Client: The target is a TIGR04255 family protein from the Terrabacteria group: MGRTYTHPPIVEAVCEFRLSPETQWDLAIPGLLYETLRDRFPHRESRLLPELGIEQSQEGIRQEIRTSERILFFAEDRRMFIQVGPRLIAVNCLKPYPTWTQFKPIIAQTWQSLINTVVVKGIDRIGLRYINQINLA

The starting binder is a nanobody: QVQLVESGGGLVQPRGSLRLSCAASGFNFRALAMSWYRQAPGKEREMVSTIISFIGITNYSDSVKGRFTISRDNAKNTVYLHMNSLKPEDTAVYYCNAINLGGSPWGQGTQVTVSS

Here is the predicted structure of the unmutated complex.
Amino acid sequence: MGRTYTHPPIVEAVCEFRLSPETQWDLAIPGLLYETLRDRFPHRESRLLPELGIEQSQEGIRQEIRTSERILFFAEDRRMFIQVGPRLIAVNCLKPYPTWTQFKPIIAQTWQSLINTVVVKGIDRIGLRYINQINLA
Amino acid sequence: QVQLVESGGGLVQPRGSLRLSCAASGFNFRALAMSWYRQAPGKEREMVSTIISFIGITNYSDSVKGRFTISRDNAKNTVYLHMNSLKPEDTAVYYCNAINLGGSPWGQGTQVTVSS
Repeated sequence: MGRTYTHPPIVEAVCEFRLSPETQWDLAIPGLLYETLRDRFPHRESRLLPELGIEQSQEGIRQEIRTSERILFFAEDRRMFIQVGPRLIAVNCLKPYPTWTQFKPIIAQTWQSLINTVVVKGIDRIGLRYINQINLA
Repeated sequence: QVQLVESGGGLVQPRGSLRLSCAASGFNFRALAMSWYRQAPGKEREMVSTIISFIGITNYSDSVKGRFTISRDNAKNTVYLHMNSLKPEDTAVYYCNAINLGGSPWGQGTQVTVSS
């Protein structure tokens, strides 16, 4: 069941935090993050995924494809999941998309789990893709 | 067209206080996040504090937690860093940076020197 994906899901609700290279990141970190997030995201899977360099703006989306290793933490319904890569964490939701009132607290929880686990030395970028992005500006 | 101007630095005694300001022009920086960084001589630039406005969170590096406070004044397009209980290791050039749609440049920075 866990590594049966042959294609990455198309994600249209995502908030990604990409951390600076100075941030120390080791192989234990995904497991430590899982322990803080497992109440909501109990199903952990590892994947080799195309790296979707998703850069969201009010003008559009820019994508770049590379292969990278990711750890995914799925919610029980497998609609919402956390992606964890080297110096990267993202909150993702498949259809049906959450309202902002539902999505925002999950992003905040995910960030809090990150900073409680990792000494963040900087944020290189934040990617945010959400159907009603203009409500966020 | 985006311009960020840091100010408020200076020479201060240990355990003293300073307030840094970051004023933005040509750009509404109610953006996703605003951060203060610092760079000490011979070291890499490091994040000190960030305000992640779209989720209503402020964060601090462990080295400044409890001593520094970030705040923003949207009406003035200004972000502040209130620094208390300053230590010699806080000596650095302090920079603000905005994470926004399309990015933003670094400013010139403002020097903070805490005497030893």

Where do they meet?

Consultant: Numbering each chain sequentially, without an antibody scheme, the site combines a target helix carrying W100, I107, A108 and W111 with the loop and strand from V120 to L128. The binder's CDR2 lays I52, I55, I57 and N59 against the helix, while its F54 reaches target C15, W100, I107, I126 and L128. Framework residues Y37 and M47 hydrogen-bond to the target backbone at I123 and K121, respectively, and CDR3 residue I99 rests on the strand. Every structure and binding effect described here is computed, not measured.

Client: Step 1 changes the binder's I to W at position 52 and L to H at position 101. What happens?

Consultant: I52 lies against target W111, while L101 in CDR3 has no consistent partner. The pair is strongly disfavored by the calculation, and no reliable binding arrangement emerges. Tryptophan may be too bulky here, but the two effects cannot be separated.

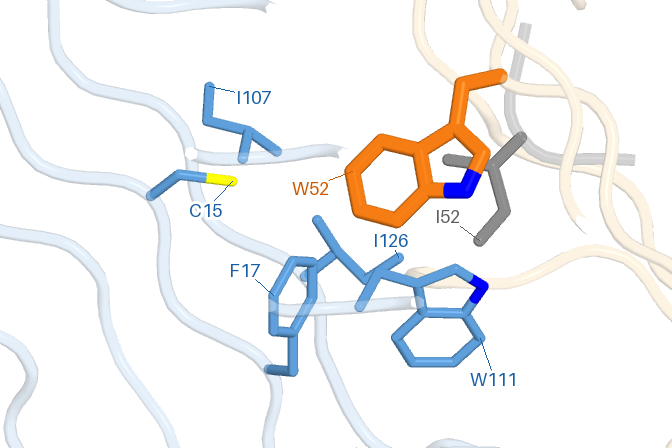
I to W at position 52, with the old side chain gray, the new one orange, and target C15, F17, I107, W111 and I126 blue. Throughout, dashed lines are the polar contacts of just the one model drawn; some don't hold up in repeat predictions, and the text doesn't count them.

Client: And step 2, F to I at position 29?

Consultant: F29, in CDR1, makes no lasting target contact. The substitution is expected to reduce affinity, so the starting design remains the running best. Isoleucine finds no partner either. Binder I52 and N100 gain contacts with target I126 and R125, but binder N59 loses its hydrogen bond to target W111. Perhaps F29 supports the binding loops from within.

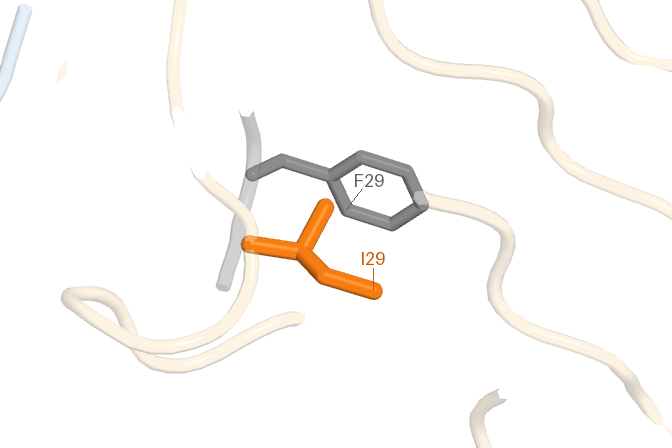
F to I at position 29, with no target residue near enough to draw.

Client: Step 3 is I to L at position 52, beside target W111.

Consultant: The calculation favors it, and L52 enters the running best. Leucine rests on the same tryptophan, so the contacts alone do not explain the gain. Its different branching may fit the space more comfortably.

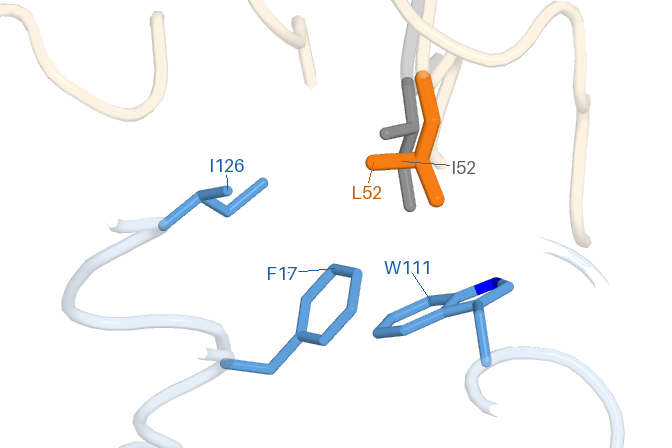
I to L at position 52, near target F17, W111 and I126.

Client: What about step 4, L to Y at position 32?

Consultant: This CDR1 leucine touches target I126 in the starting design, though not consistently in the running best. Tyrosine is expected to reduce affinity sharply. The binder can no longer be placed with confidence, possibly because the larger ring disturbs neighboring loops.

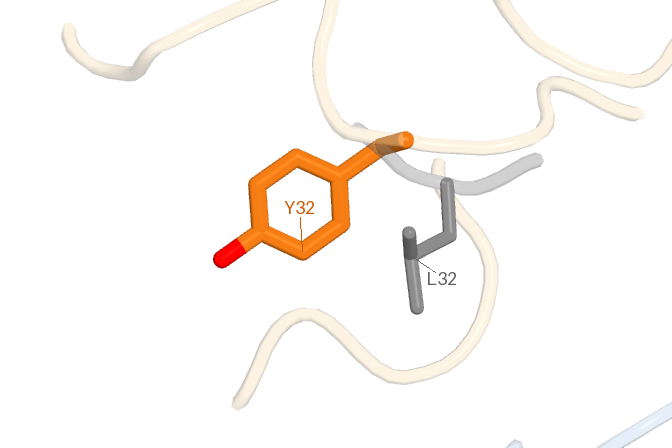
L to Y at position 32, overlaid on the earlier pose, with no target residue close enough to show.

Client: Step 5 changes A to P at position 31.

Consultant: A31, also in CDR1, has no regular target partner. Proline is expected to enhance affinity and is carried forward. It makes no lasting contact itself, but binder R45 gains a salt bridge with target E22 and a hydrogen bond to the backbone of target K121. Binder S104 bonds to the backbone of target D124, while binder Y37 loses its backbone bond. Proline restricts backbone motion, so it may help by setting the loop's shape.

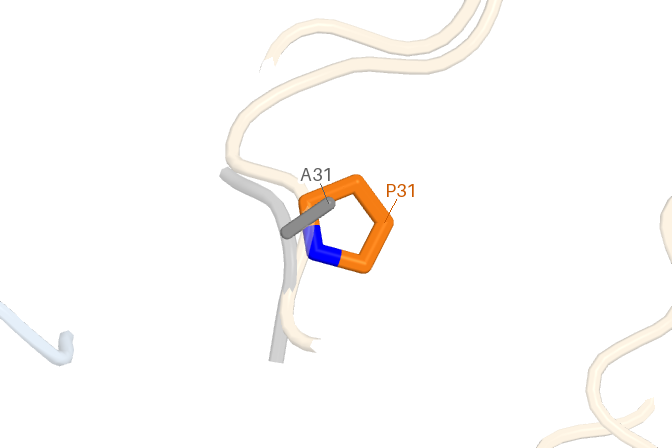
A to P at position 31, with no target residue within drawing range.

Client: Step 6 combines N to R at position 97 with N to S at position 100.

Consultant: Both are in CDR3, where N97 grazes target I123 and N100 has no stable contact. The pair is favored and joins the running best. R97 hydrogen-bonds to the backbone of target I123 and forms a salt bridge with target D124, while S100 stays unengaged.

In the framework, Y37 recovers its backbone bond but stops touching target K121, and E46 takes over from E44 as that lysine's salt-bridge partner. Binder E44 now lies against target E22, which loses its bridge to binder R45. Arginine's new bonds plausibly contribute, though this step cannot divide the credit.

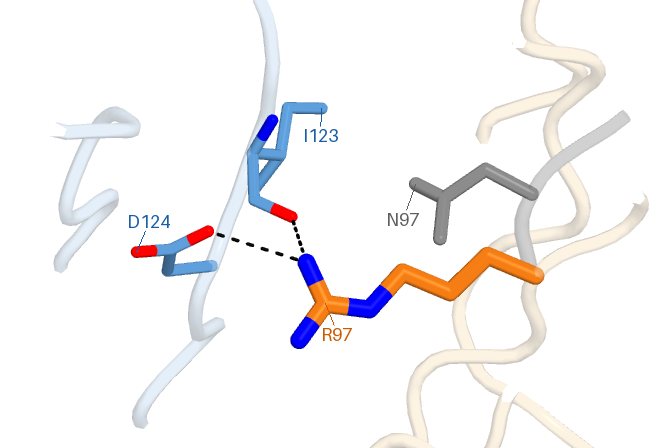
N to R at position 97, beside target I123 and D124.

Client: How does step 7, I to F at position 55, fare?

Consultant: I55 nestles among target W100, K104, I107 and A108. A large reduction in affinity is expected, and the model gives no dependable complex. A rigid aromatic ring probably needs more room than this helix surface offers.

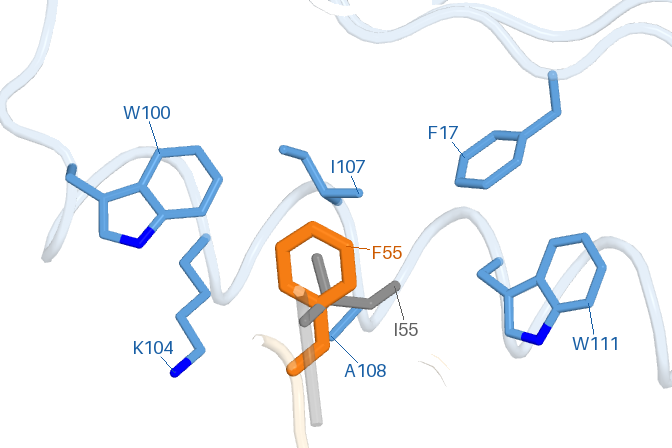
I to F at position 55, among target W100, K104, I107 and A108.

Client: Step 8 is T to K at position 50.

Consultant: T50, in CDR2, only brushes target I123. Lysine is heavily disfavored, leaving the binder's placement uncertain. A likely cause is the cost of burying a long, charged side chain beside nonpolar target residues.

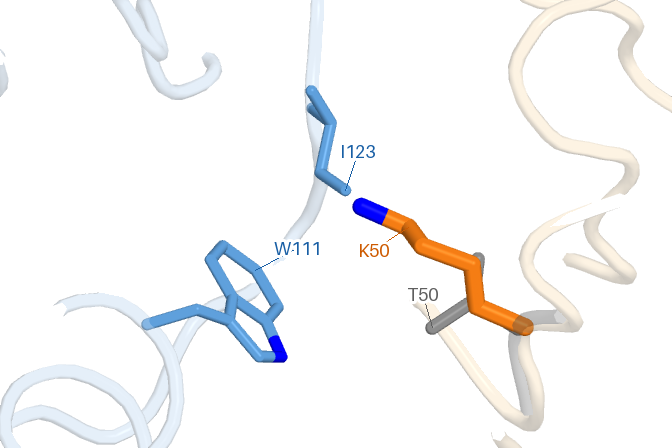
T to K at position 50, overlaid on the earlier pose near target W111 and I123.

Client: Step 9 changes L to G at position 52, where leucine meets target W111.

Consultant: That is expected to reduce affinity greatly, with no trustworthy pose to inspect. Glycine has no side chain, so it presumably leaves a hydrophobic gap and loosens CDR2.

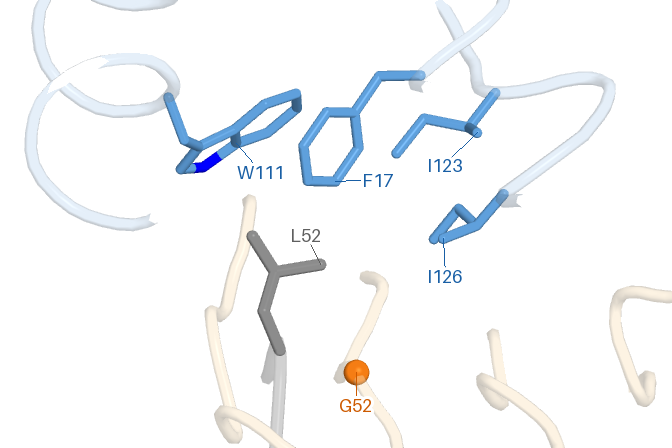
L to G at position 52, with target F17, W111, I123 and I126.

Client: What of step 10, I to R at position 57?

Consultant: I57 covers target A108 and W111. The calculation strongly disfavors arginine and settles on no convincing arrangement. Its length and positive charge may both suit this nonpolar patch poorly.

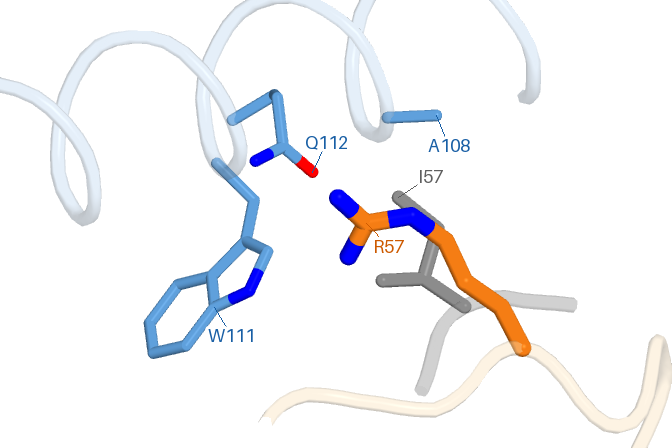
I to R at position 57, overlaid on the earlier pose beside target A108, W111 and Q112.

Client: Step 11 takes that same isoleucine, changing I to V at position 57.

Consultant: Predicted affinity is essentially unchanged, and the running best keeps I57. Valine, one carbon smaller, only skims target A108 and W111, which suggests that tight packing here is not essential.

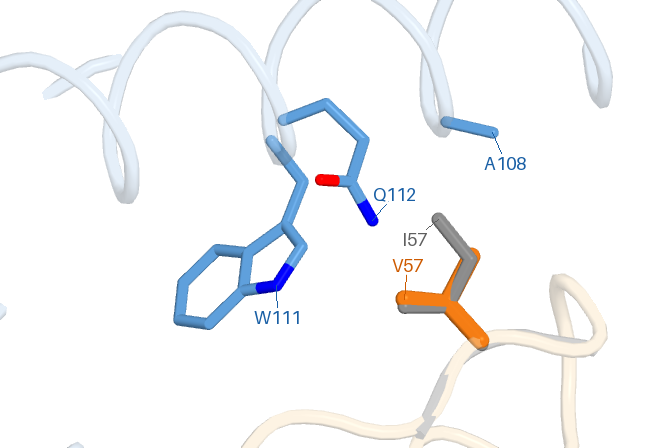
I to V at position 57, facing target A108, W111 and Q112.

Client: Step 12 pairs L to T at position 52 with I to L at position 57.

Consultant: Both existing residues touch target W111, and I57 also meets target A108. Together the substitutions are strongly disfavored, and no reliable complex results. A smaller, more polar threonine could weaken packing at 52, in line with the glycine result, but leucine at 57 may share the blame.

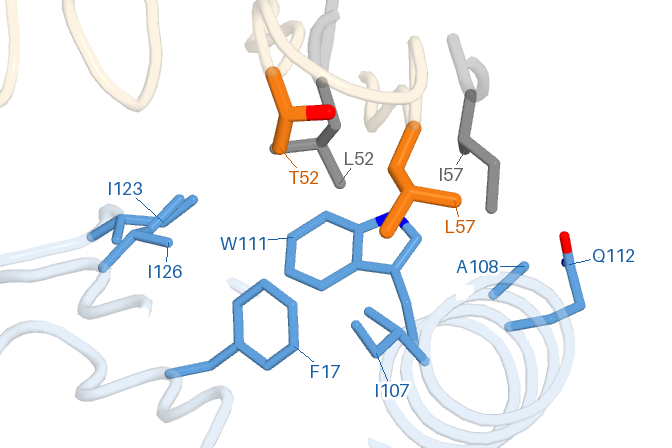
L to T at position 52 and I to L at position 57, around target A108, W111 and I126.

Client: And step 13, R to L at position 97?

Consultant: R97 bonds to the backbone of target I123 and pairs with target D124. Leucine is expected to reduce affinity steeply, and the pose becomes uncertain. Its side chain can make neither bond. Since earlier designs manage with asparagine, placing a nonpolar group beside these polar atoms may carry a further penalty.

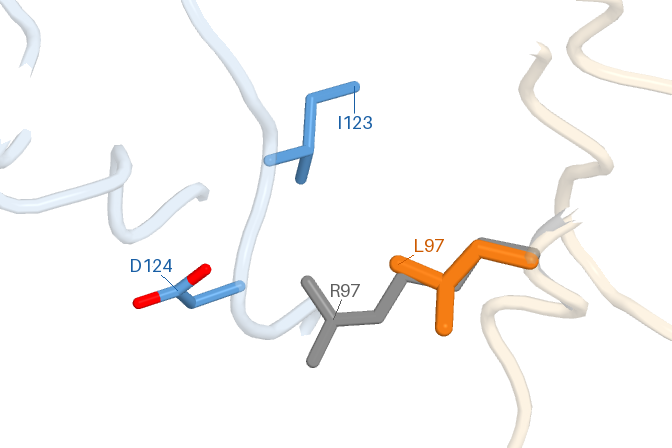
R to L at position 97, overlaid on the earlier pose next to target I123 and D124.

Client: Step 14 is L to F at position 101.

Consultant: In the running best, L101 lightly contacts target I126 and L128. The calculation is about neutral on this substitution, so leucine stays. Phenylalanine settles against target L128, but closer contact brings no clear predicted benefit.

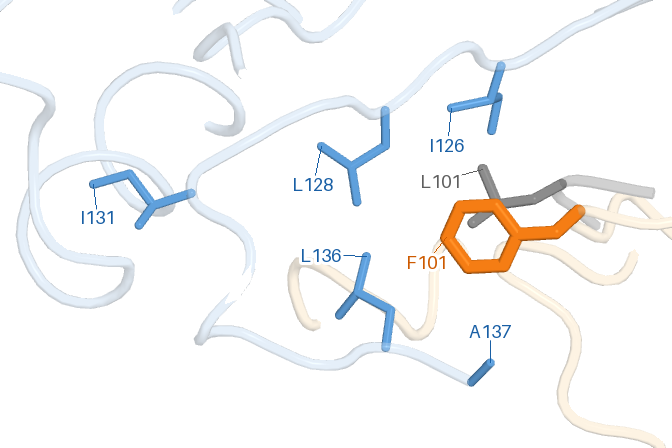
L to F at position 101, near target I126, L128, I131 and L136.

Client: Step 15 changes I to G at position 55, which touches target W100, K104, I107 and A108.

Consultant: Glycine is heavily disfavored, with no well-defined complex. Taken with the phenylalanine result, this suggests a hydrophobic niche that needs filling but has limited room.

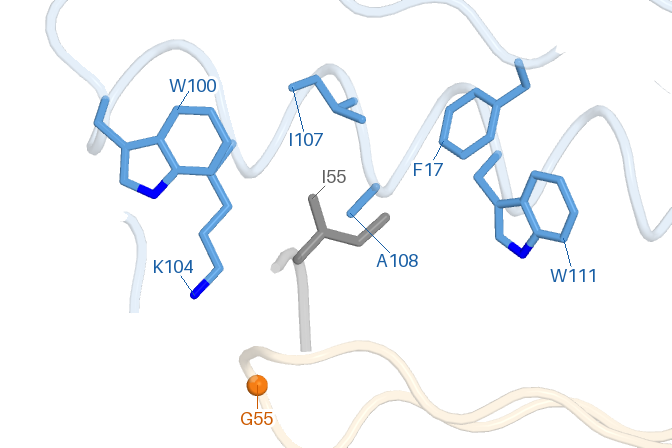
I to G at position 55, against target W100, K104, I107 and A108.

Client: Step 16 combines I to E at position 57 with R to N at position 97.

Consultant: I57 lies on target A108 and W111, and R97 engages target I123 and D124. The pair is expected to reduce affinity and is not kept. E57 retains only the contact with A108, and N97 has no steady partner. Binder M47 gains target V120, but binder E44 and E46 let go of target E22 and K121. Lost packing and lost polar bonds could both contribute.

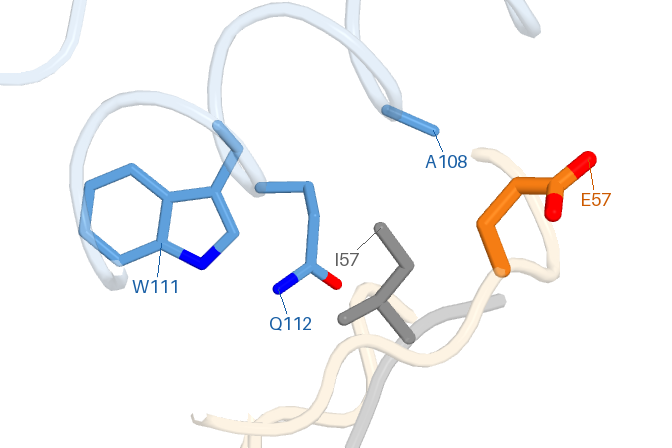
I to E at position 57, alongside target A108, W111 and Q112.

Client: Which design comes out best overall?

Consultant: The design from step 6, which is expected to enhance affinity greatly over the start and has a confidently predicted interface. It carries A to P at position 31, I to L at position 52, N to R at position 97 and N to S at position 100.

Its sequence is: QVQLVESGGGLVQPRGSLRLSCAASGFNFRPLAMSWYRQAPGKEREMVSTILSFIGITNYSDSVKGRFTISRDNAKNTVYLHMNSLKPEDTAVYYCRAISLGGSPWGQGTQVTVSS

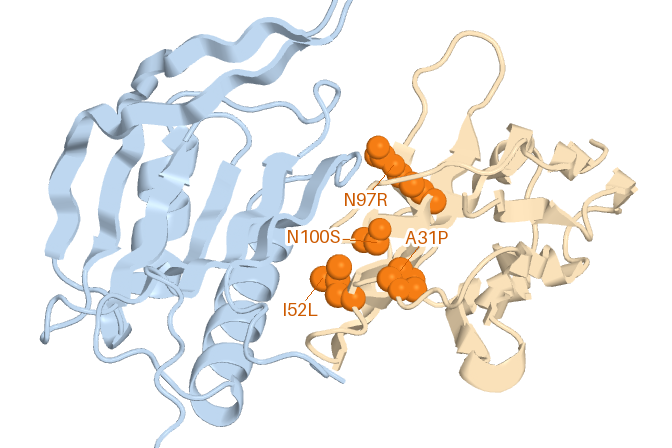
The whole final complex, with the target pale blue, the binder pale orange and side chains that differ from the start as orange spheres.

Client: What does this target want from a binder?

Consultant: The predictions favor a hydrophobic CDR2 with closely matched side-chain sizes: leucine at 52 against target W111, isoleucine at 55 on the helix, and isoleucine or valine at 57. Binder F54, N59, I99, Y37 and M47 also carry the modelled interface, although no step tests them.

Along the target's loop and strand, the favored design adds polar bonds, with binder R97 reaching target D124 and the I123 backbone, and binder E46 pairing with target K121. Proline at binder position 31 is favored too, apparently through an indirect effect.

The predictions argue against glycine at 52 or 55, phenylalanine at 55, tyrosine at 32, long positive side chains at 50 or 57, leucine at 97 and isoleucine at 29. Tryptophan or threonine at 52 and glutamate at 57 also look unfavorable, though that evidence comes only from paired substitutions.